# Side-chain mutations in a minibinder for MsrA

The starting design is a helical minibinder of 74 residues, modelled against bacterial peptide methionine sulfoxide reductase MsrA, an enzyme that repairs oxidized methionine.

Target sequence: MADISNKEIYLAGGCFWGTEKYLSGIQGITNTSVGYANGNTENPTYQEVCNNNTGHAETVHVVYDPEKIDLAFILELYYDVINPTSVNKQGADEGSQYRTGIYYVDEEDLPVIRESLKELQKKYDKPIAIEVQPLKNYYMAEEYHQKYLDKNPNGYCHIRPDKFEKARMATK

Starting binder: RYFDRLNPADQRDVRRKAEVYLNSGALDQYDRDDAREFIIEAGAEALLALPKGRPLKMQDISLAVHERLKRLNQ

Predicted structure:
Amino acid sequence: MADISNKEIYLAGGCFWGTEKYLSGIQGITNTSVGYANGNTENPTYQEVCNNNTGHAETVHVVYDPEKIDLAFILELYYDVINPTSVNKQGADEGSQYRTGIYYVDEEDLPVIRESLKELQKKYDKPIAIEVQPLKNYYMAEEYHQKYLDKNPNGYCHIRPDKFEKARMATK
Amino acid sequence: RYFDRLNPADQRDVRRKAEVYLNSGALDQYDRDDAREFIIEAGAEALLALPKGRPLKMQDISLAVHERLKRLNQ
């Protein structure tokens, strides 16, 4: 399996358990991991991030095959499972670690992201609160967090079940 | 009960978060009243184990529920 054209994006959308479970089911996404991104500390633990002094967001690293799915489509599916005007909160999860964000590695993705958010803003009277930044850092979360809802199906998920089937069936 | 050790504000918070967890559908195979009480006790235990001032997160409750379910299945 050649890695000659896979692309990546980092998406913060609240609790990374639900966000990873959702994104990993989308056709064309080839790999995910969860971690802590764009904060002010190095090598944070989950407990340190929960104490609100690290600046990290709970984030999903997304690897995708651009021949099967493009970034604009991934972003539309991502918007469907967040409250895009919410500041530092998603569902019952409050704190800056649950803020929404699109963190890019490839500078050529920025125009795509900006156009996508311009279209999203048309649907909302309130300002879109999703931050857009280059990825500054990313620290993989502890192993027990990886694929958490696959390993623990009784676990809490902030995303409604009908969203998962819609996303799994989605094709561009 | 761990719940009885909590002050009233923490009791309200645990109940609220337990209801959110219950409504997520994760434990729908169980009797709803039994699941609610199970989640409440797990959440209370988790909160009491946290450092002072650290707020209870939904992930904390979920981890506690997972560990309690493991013990029952052993």

The binder's third helix lies across the target's Trp17, Tyr46, Tyr148 and Tyr156. Its first helix and the following loop meet the target loop around Asn154, while a later binder loop reaches the target's Cys50 and Tyr98.

All structures and outcomes here are a structural model's predictions, plausible but untested by experiment. Every mutation is in the binder, and each variant is compared with the working design, the best so far.

## Trp58 and Ile60

What happens with tryptophan in place of Met58 and isoleucine in place of Asp60, both in helix 3? The result is a large predicted loss. Met58 rests against target Ala92 and Tyr156, while Asp60 only grazes target Tyr46. The variant has no reliable placement; added bulk or lost charge could be responsible.

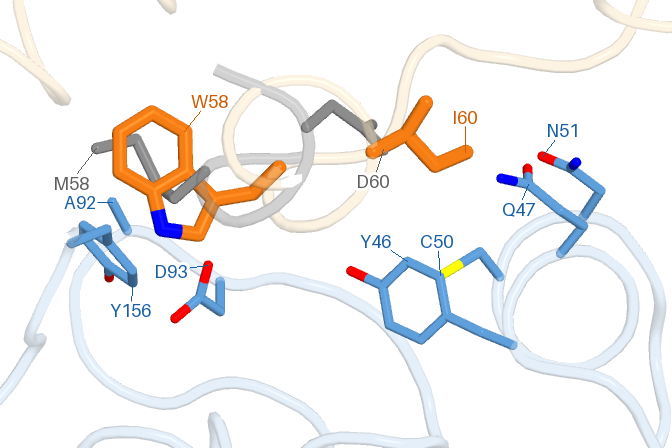
Binder mutations Trp58 and Ile60 near target Tyr46, Ala92 and Tyr156, with old side chains gray, new ones orange and target residues blue. These views use one predicted model apiece and draw its polar contacts as dashes; a bond that most other predictions lack is treated as absent in the text.

## Asn21

How does asparagine in place of Tyr21 fare in helix 1? It scores far below the working design. The tyrosine hydrogen-bonds to the backbone of target Asn154 and lies against target Gly155 and Tyr156. Asparagine probably lacks the reach and flat surface for both jobs, and the model finds no convincing arrangement.

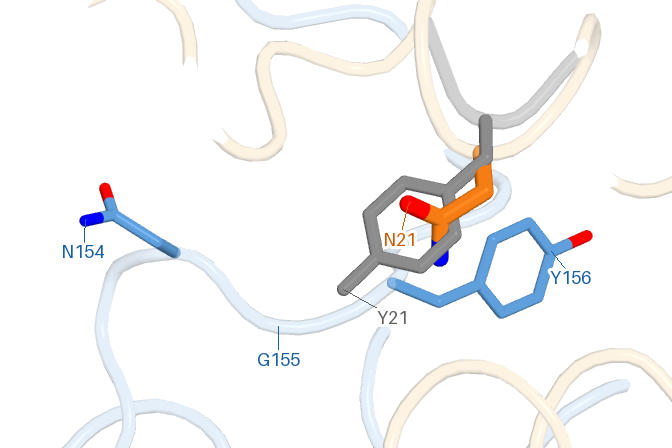
The Asn21 mutation beside target Asn154, Gly155 and Tyr156.

## Asn20 and Ser58

What about asparagine in place of Val20 in helix 1, with serine in place of Met58 in helix 3? The pair is predicted to be beneficial and becomes the working design. Both old residues touch target Ala92 and Tyr156. Asn20 keeps the alanine contact, while Ser58 keeps the tyrosine and hydrogen-bonds to target Asp93 through side chain and backbone. Binder Arg16 also bonds to target Ala92's backbone. These polar contacts may outweigh lost packing, though neither mutation is tested alone.

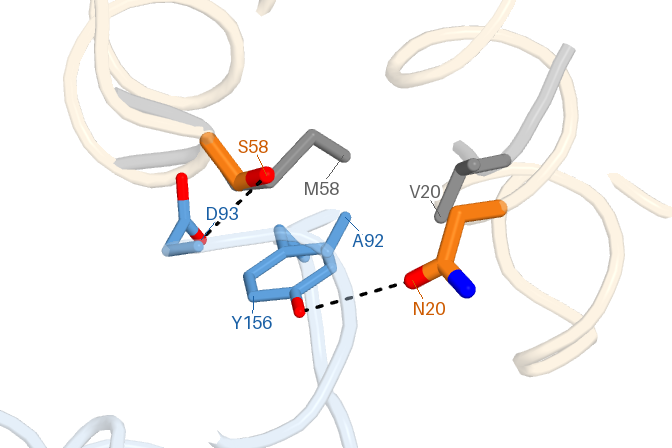
The Asn20 and Ser58 mutations with target Ala92, Asp93 and Tyr156.

## Lys56

What does lysine in place of Leu56 do in the loop before helix 3? It is predicted to diminish binding sharply. Leu56 scarcely meets target Asp93, so direct contacts do not explain why the variant has no dependable pose. Perhaps the leucine supports the binder's own fold.

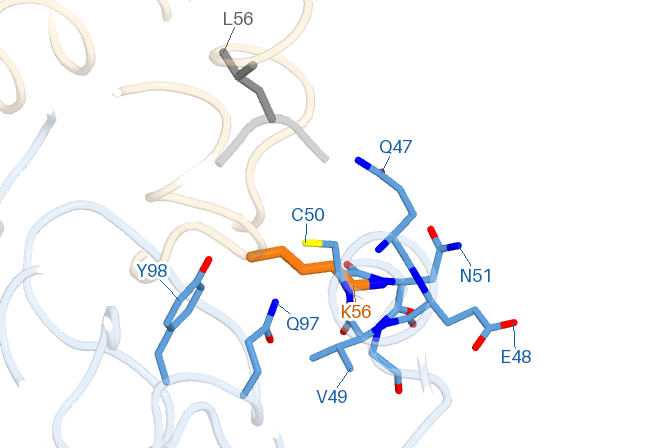
The Lys56 variant laid onto the earlier design's pose, near target Cys50, Gln97 and Tyr98.

## Thr24, Tyr57, Leu60 and Glu69

Suppose we combine threonine in place of Ser24, tyrosine in place of Lys57, leucine in place of Asp60 and glutamate in place of Leu69? We get a much weaker predicted binder. Beforehand, Ser24 in helix 1 touches target Cys157, and Lys57 in the loop engages target Tyr98 and the Glu94 backbone. In helix 3, Leu69 meets target Asn154 and Asp60 contributes little contact. Afterwards the placement is uncertain, and no single mutation can be blamed.

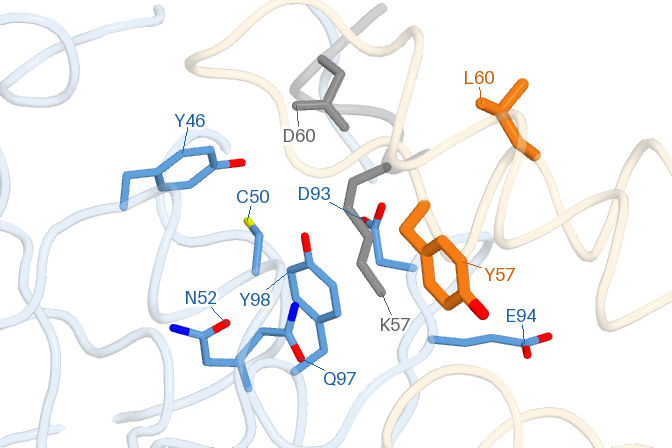
The Tyr57 and Leu60 mutations near target Tyr46, Glu94 and Tyr98.

## Ser60 and Ile69

How does helix 3 respond to serine in place of Asp60 and isoleucine in place of Leu69? This variant scores far below the working design, with no trustworthy pose. Isoleucine branches nearer the backbone and may fit target Asn154 poorly. Alternatively, Asp60 may matter more than its faint contact with target Tyr46 suggests.

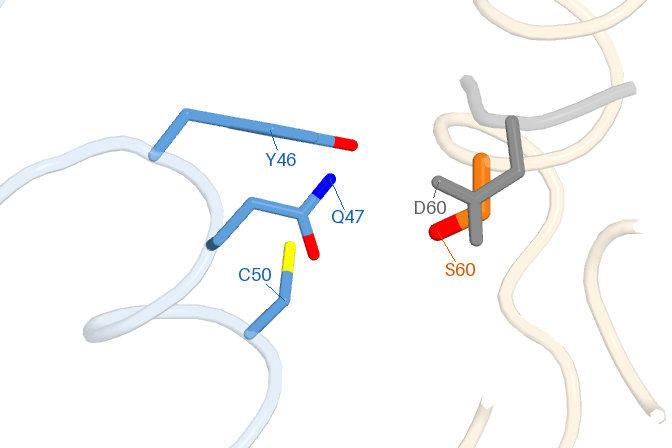
The Ser60 mutation near target Tyr46, Gln47 and Cys50.

## Asn63

What follows from asparagine in place of Leu63, midway along helix 3? A large predicted loss. Leucine nestles among target Trp17, Tyr144 and Tyr148, whereas the variant cannot be placed with confidence. This aromatic patch probably favors a hydrocarbon side chain, since burying an amide means giving up its bonds to water.

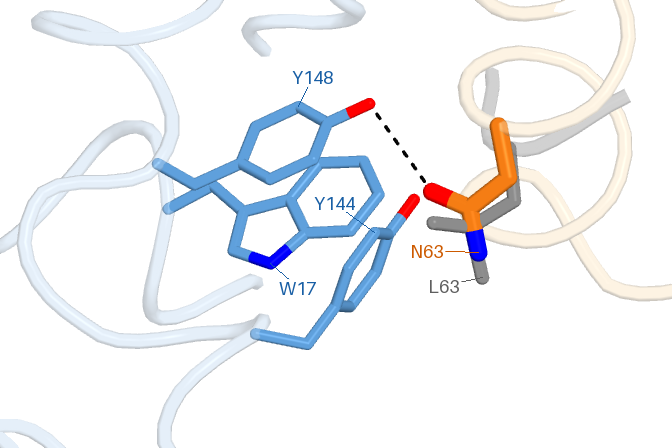
The Asn63 mutation with target Trp17, Tyr144 and Tyr148.

## Ile21 and Thr27

What comes of isoleucine in place of Tyr21 in helix 1 and threonine in place of Leu27 in the next loop? They are predicted to be strongly deleterious. Both original residues engage target Asn154, and no clear pose survives their replacement. Isoleucine cannot supply tyrosine's hydrogen bond, while threonine offers less packing surface than leucine; either could matter.

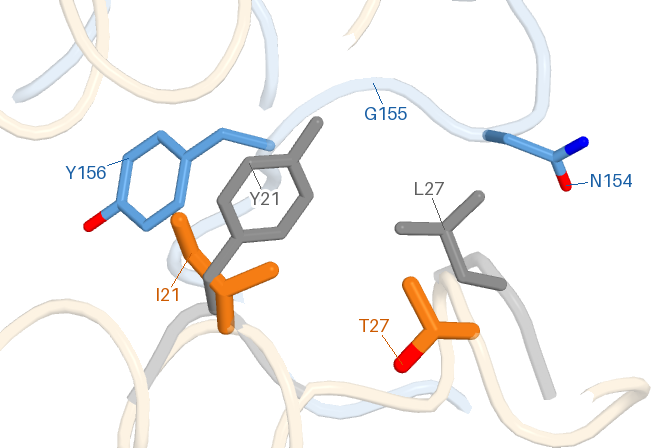
The Ile21 and Thr27 mutations beside target Asn154, Gly155 and Tyr156.

## Asn29 and Arg57

In the loops, what is the effect of asparagine in place of Gln29 and arginine in place of Lys57? The variant is expected to be a weaker binder. The shorter Asn29 loses the hydrogen bond to target Asn154. Arg57 stays against target Tyr98 but drops the bond to target Glu94's backbone. Preserving chemical class evidently need not preserve geometry.

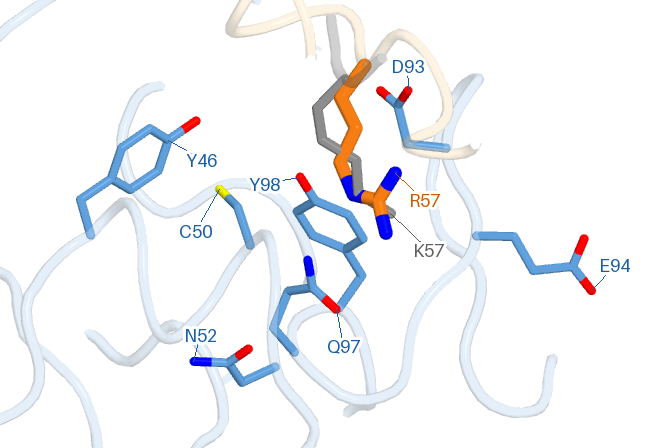
The Arg57 mutation near target Asp93, Glu94 and Tyr98.

## Lys26 and Phe69

What if we put lysine in place of Ala26, in the loop after helix 1, and phenylalanine in place of Leu69, in helix 3? Binding is predicted to fall steeply. Lys26 reaches target Asn154 and Cys157, improving on alanine's glancing contact, but Phe69 loses leucine's hold on target Asn154. Binder Leu27 also leaves that residue, and binder Gln59 loses its bond to target Tyr98. The larger side chains may disturb the surrounding fit.

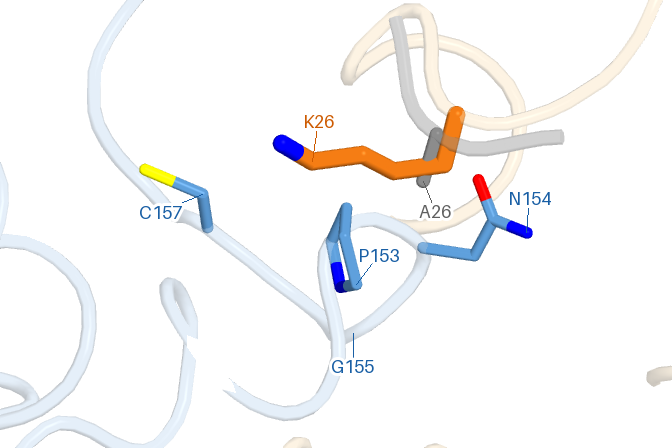
The Lys26 mutation beside target Asn154, Gly155 and Cys157.

## Phe27, Glu34, Met58 and Thr66

What happens with phenylalanine in place of Leu27, glutamate in place of Asp34, methionine in place of Ser58 and threonine in place of His66? Together they give a predicted gain, and all are carried forward. In the loop, Phe27 still meets target Asn154, while position 34 in helix 2 stays off the interface. In helix 3, Met58 keeps target Tyr156 but gives up the bonds to target Asp93. Thr66 trades a hydrogen bond with target Asn152 for one with target Tyr148, still touching the former.

Binder Tyr21 and Ala26 also gain bonds to target Tyr156 and Asn154, respectively. A closer fit along that target loop may explain the gain, but the credit is shared.

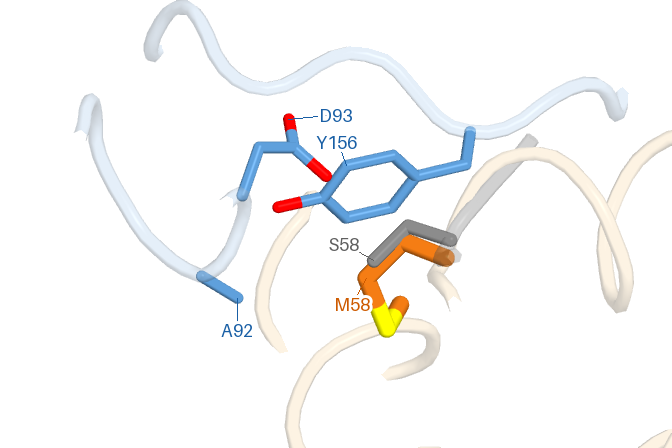
The Met58 mutation with target Ala92, Asp93 and Tyr156.

## Met20, His27, Val58 and Leu60

Where do we land with methionine in place of Asn20, histidine in place of Phe27, valine in place of Met58 and leucine in place of Asp60? Far below the working design. Met20 in helix 1 gains packing against target Ala92, and Val58 in helix 3 retains target Tyr156. However, Leu60 makes no lasting contact and His27 only brushes target Asn154. The binder shifts and the new bonds from its Tyr21 and Ala26 disappear, plausibly contributing to the loss.

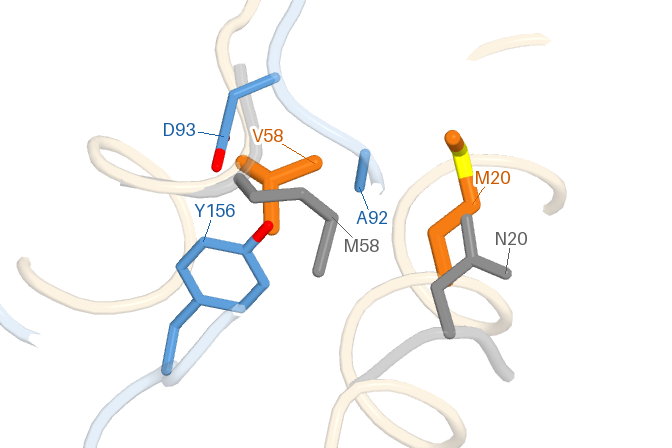
The Met20 and Val58 mutations near target Ala92, Asp93 and Tyr156.

## Pro26, Val60, Gln62 and Val63

How about proline in place of Ala26 in the loop, with valine in place of Asp60, glutamine in place of Ser62 and valine in place of Leu63 in helix 3? The set is predicted to be highly deleterious, and its placement is unresolved. Proline may distort the backbone that bonds to target Asn154. Glutamine may crowd serine's site among target Trp17, Tyr148 and Tyr156, and Val63 may underfill the aromatic patch. These possibilities cannot be separated from the loss of Asp60.

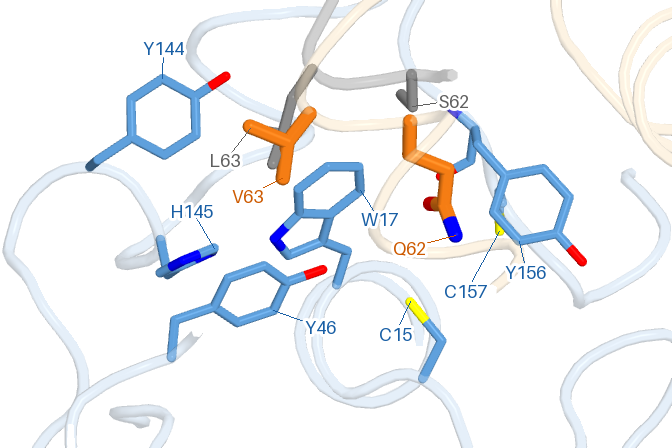
The Gln62 and Val63 mutations near target Trp17, Tyr144 and Tyr156.

## Ile20 and Asp24

What do isoleucine in place of Asn20 and aspartate in place of Ser24 do in helix 1? They are predicted to be about neutral, so the working design stands. Ile20 firms up a marginal contact with target Ala92. Asp24 exchanges packing against target Tyr156 for a hydrogen bond to the target's Cys157 backbone. This edge of the interface seems to allow alternatives.

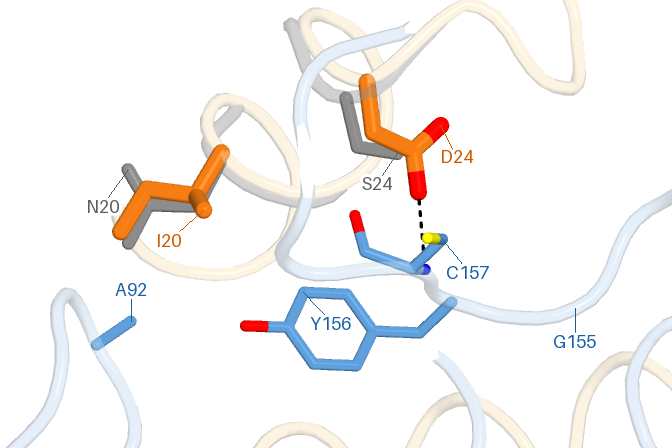
The Ile20 and Asp24 mutations with target Ala92, Tyr156 and Cys157.

## His59

How does histidine in place of Gln59 fare in helix 3? It is expected to be a much weaker binder. Glutamine reaches target Cys15 and Trp17 and hydrogen-bonds to target Tyr46, Glu58 and Tyr98. Histidine keeps only the Trp17 and Tyr46 interactions. Its rigid ring probably cannot match the reach and bonding geometry of the flexible amide.

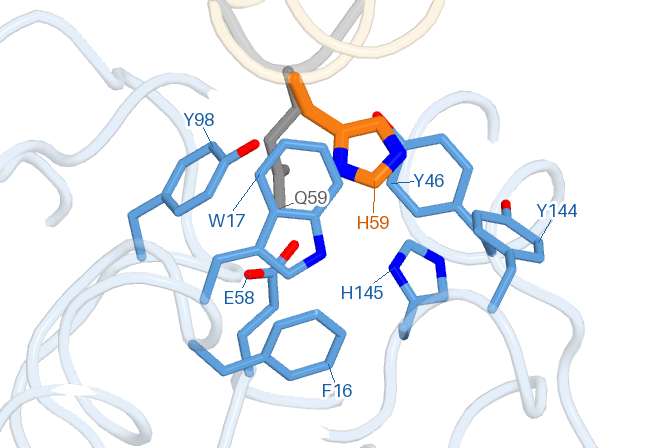
The His59 mutation with target Trp17, Tyr46, Glu58 and Tyr98.

## Val64

What does valine in place of Ala64 do in helix 3? It is predicted to boost binding and joins the working design. Neither side chain makes a persistent target contact, so the interface offers no explanation. Better packing within the binder is one possibility.

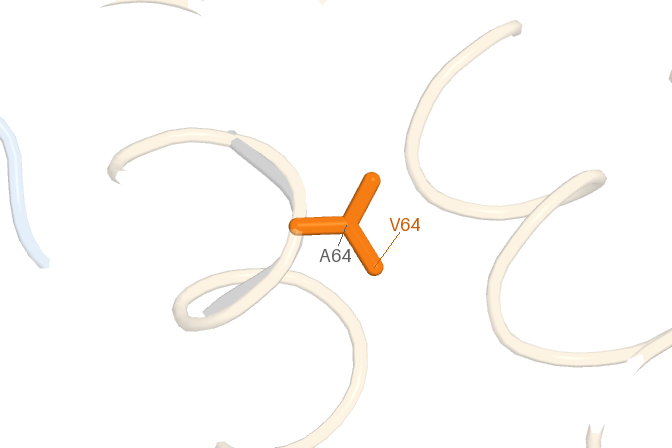
The Val64 mutation, with no target residue close enough to be drawn.

## Ala27, Ala65, Met69 and Gln70

What results from alanine in place of Phe27 in the loop, with alanine in place of Val65, methionine in place of Leu69 and glutamine in place of Lys70 in helix 3? A predicted loss. Met69 maintains contact with target Asn154, and Gln70 gains a hydrogen bond to target Asn152. But both alanines recede from target Asn154, as does binder Ala26. Thinner packing there may outweigh the new bond.

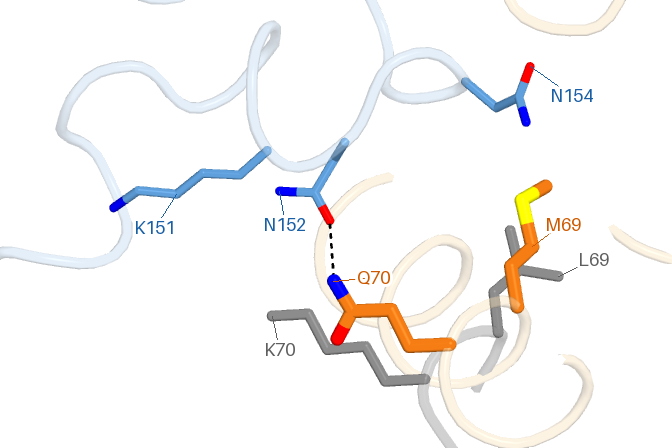
The Met69 and Gln70 mutations near target Lys151, Asn152 and Asn154.

## Gln21, Leu27, Asn57 and Phe59

What happens with glutamine in place of Tyr21, leucine in place of Phe27, asparagine in place of Lys57 and phenylalanine in place of Gln59? The variant scores far below the working design. Gln21 still touches target Tyr156 but loses tyrosine's hydrogen bonds, and Leu27 hardly reaches target Asn154. Asn57 moves from target Tyr98 to Asp93 and Glu94. Phe59 packs broadly, reaching target Phe16 and His145, but cannot reproduce glutamine's side-chain bonds. The added packing apparently fails to compensate.

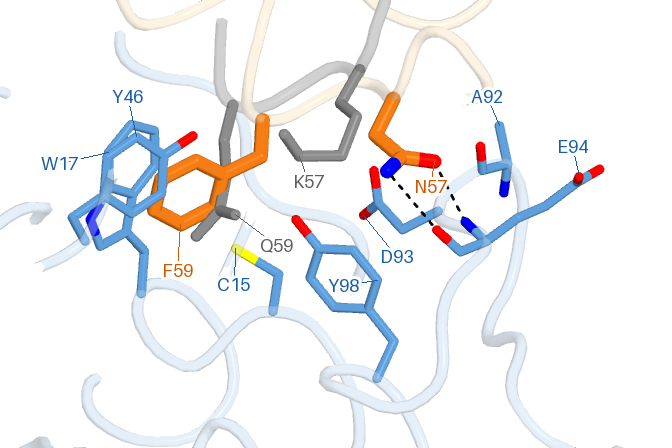
The Asn57 and Phe59 mutations near target Trp17, Tyr46, Glu94 and Tyr98.

## What the predictions favor

The best design overall is the Val64 variant, which also carries Asn20, Phe27, Glu34 and Thr66, with Met58 restored. It scores far above the starting design, and its interface is modelled with confidence.

Final binder: RYFDRLNPADQRDVRRKAENYLNSGAFDQYDRDEAREFIIEAGAEALLALPKGRPLKMQDISLVVTERLKRLNQ

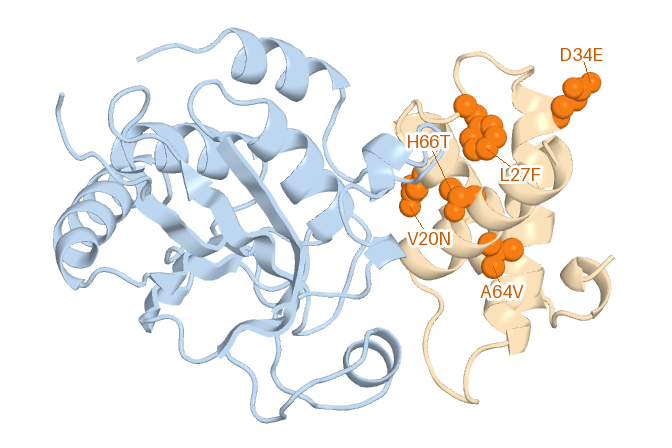
The final complex, with the target pale blue, the binder pale orange and side chains that differ from the start as orange spheres.

Single mutations give the clearest evidence. The predictions favor a flexible amide at binder Gln59 for target Tyr46, Glu58 and Tyr98, and a hydrophobic Leu63 against the aromatic patch around target Trp17. Binder Tyr21 supplies a ring and hydroxyl for the target's Asn154 to Tyr156 stretch. With little or no target contact, binder Leu56 and Val64 are also preferred.

Combined mutations suggest, less firmly, keeping the binder's Ser62 and Thr66 as small hydroxyl-bearing partners for target Tyr148, and its Ala26, Phe27 and Leu69 around target Asn154. Binder positions 20 and 24 look more tolerant, and position 58 accommodates methionine or serine.

The predictions argue against rings at binder position 59, asparagine at 21 or 63, and lysine at 56. Replacing binder Asp60 also deserves caution: every variant that does so scores far lower, although always alongside other mutations.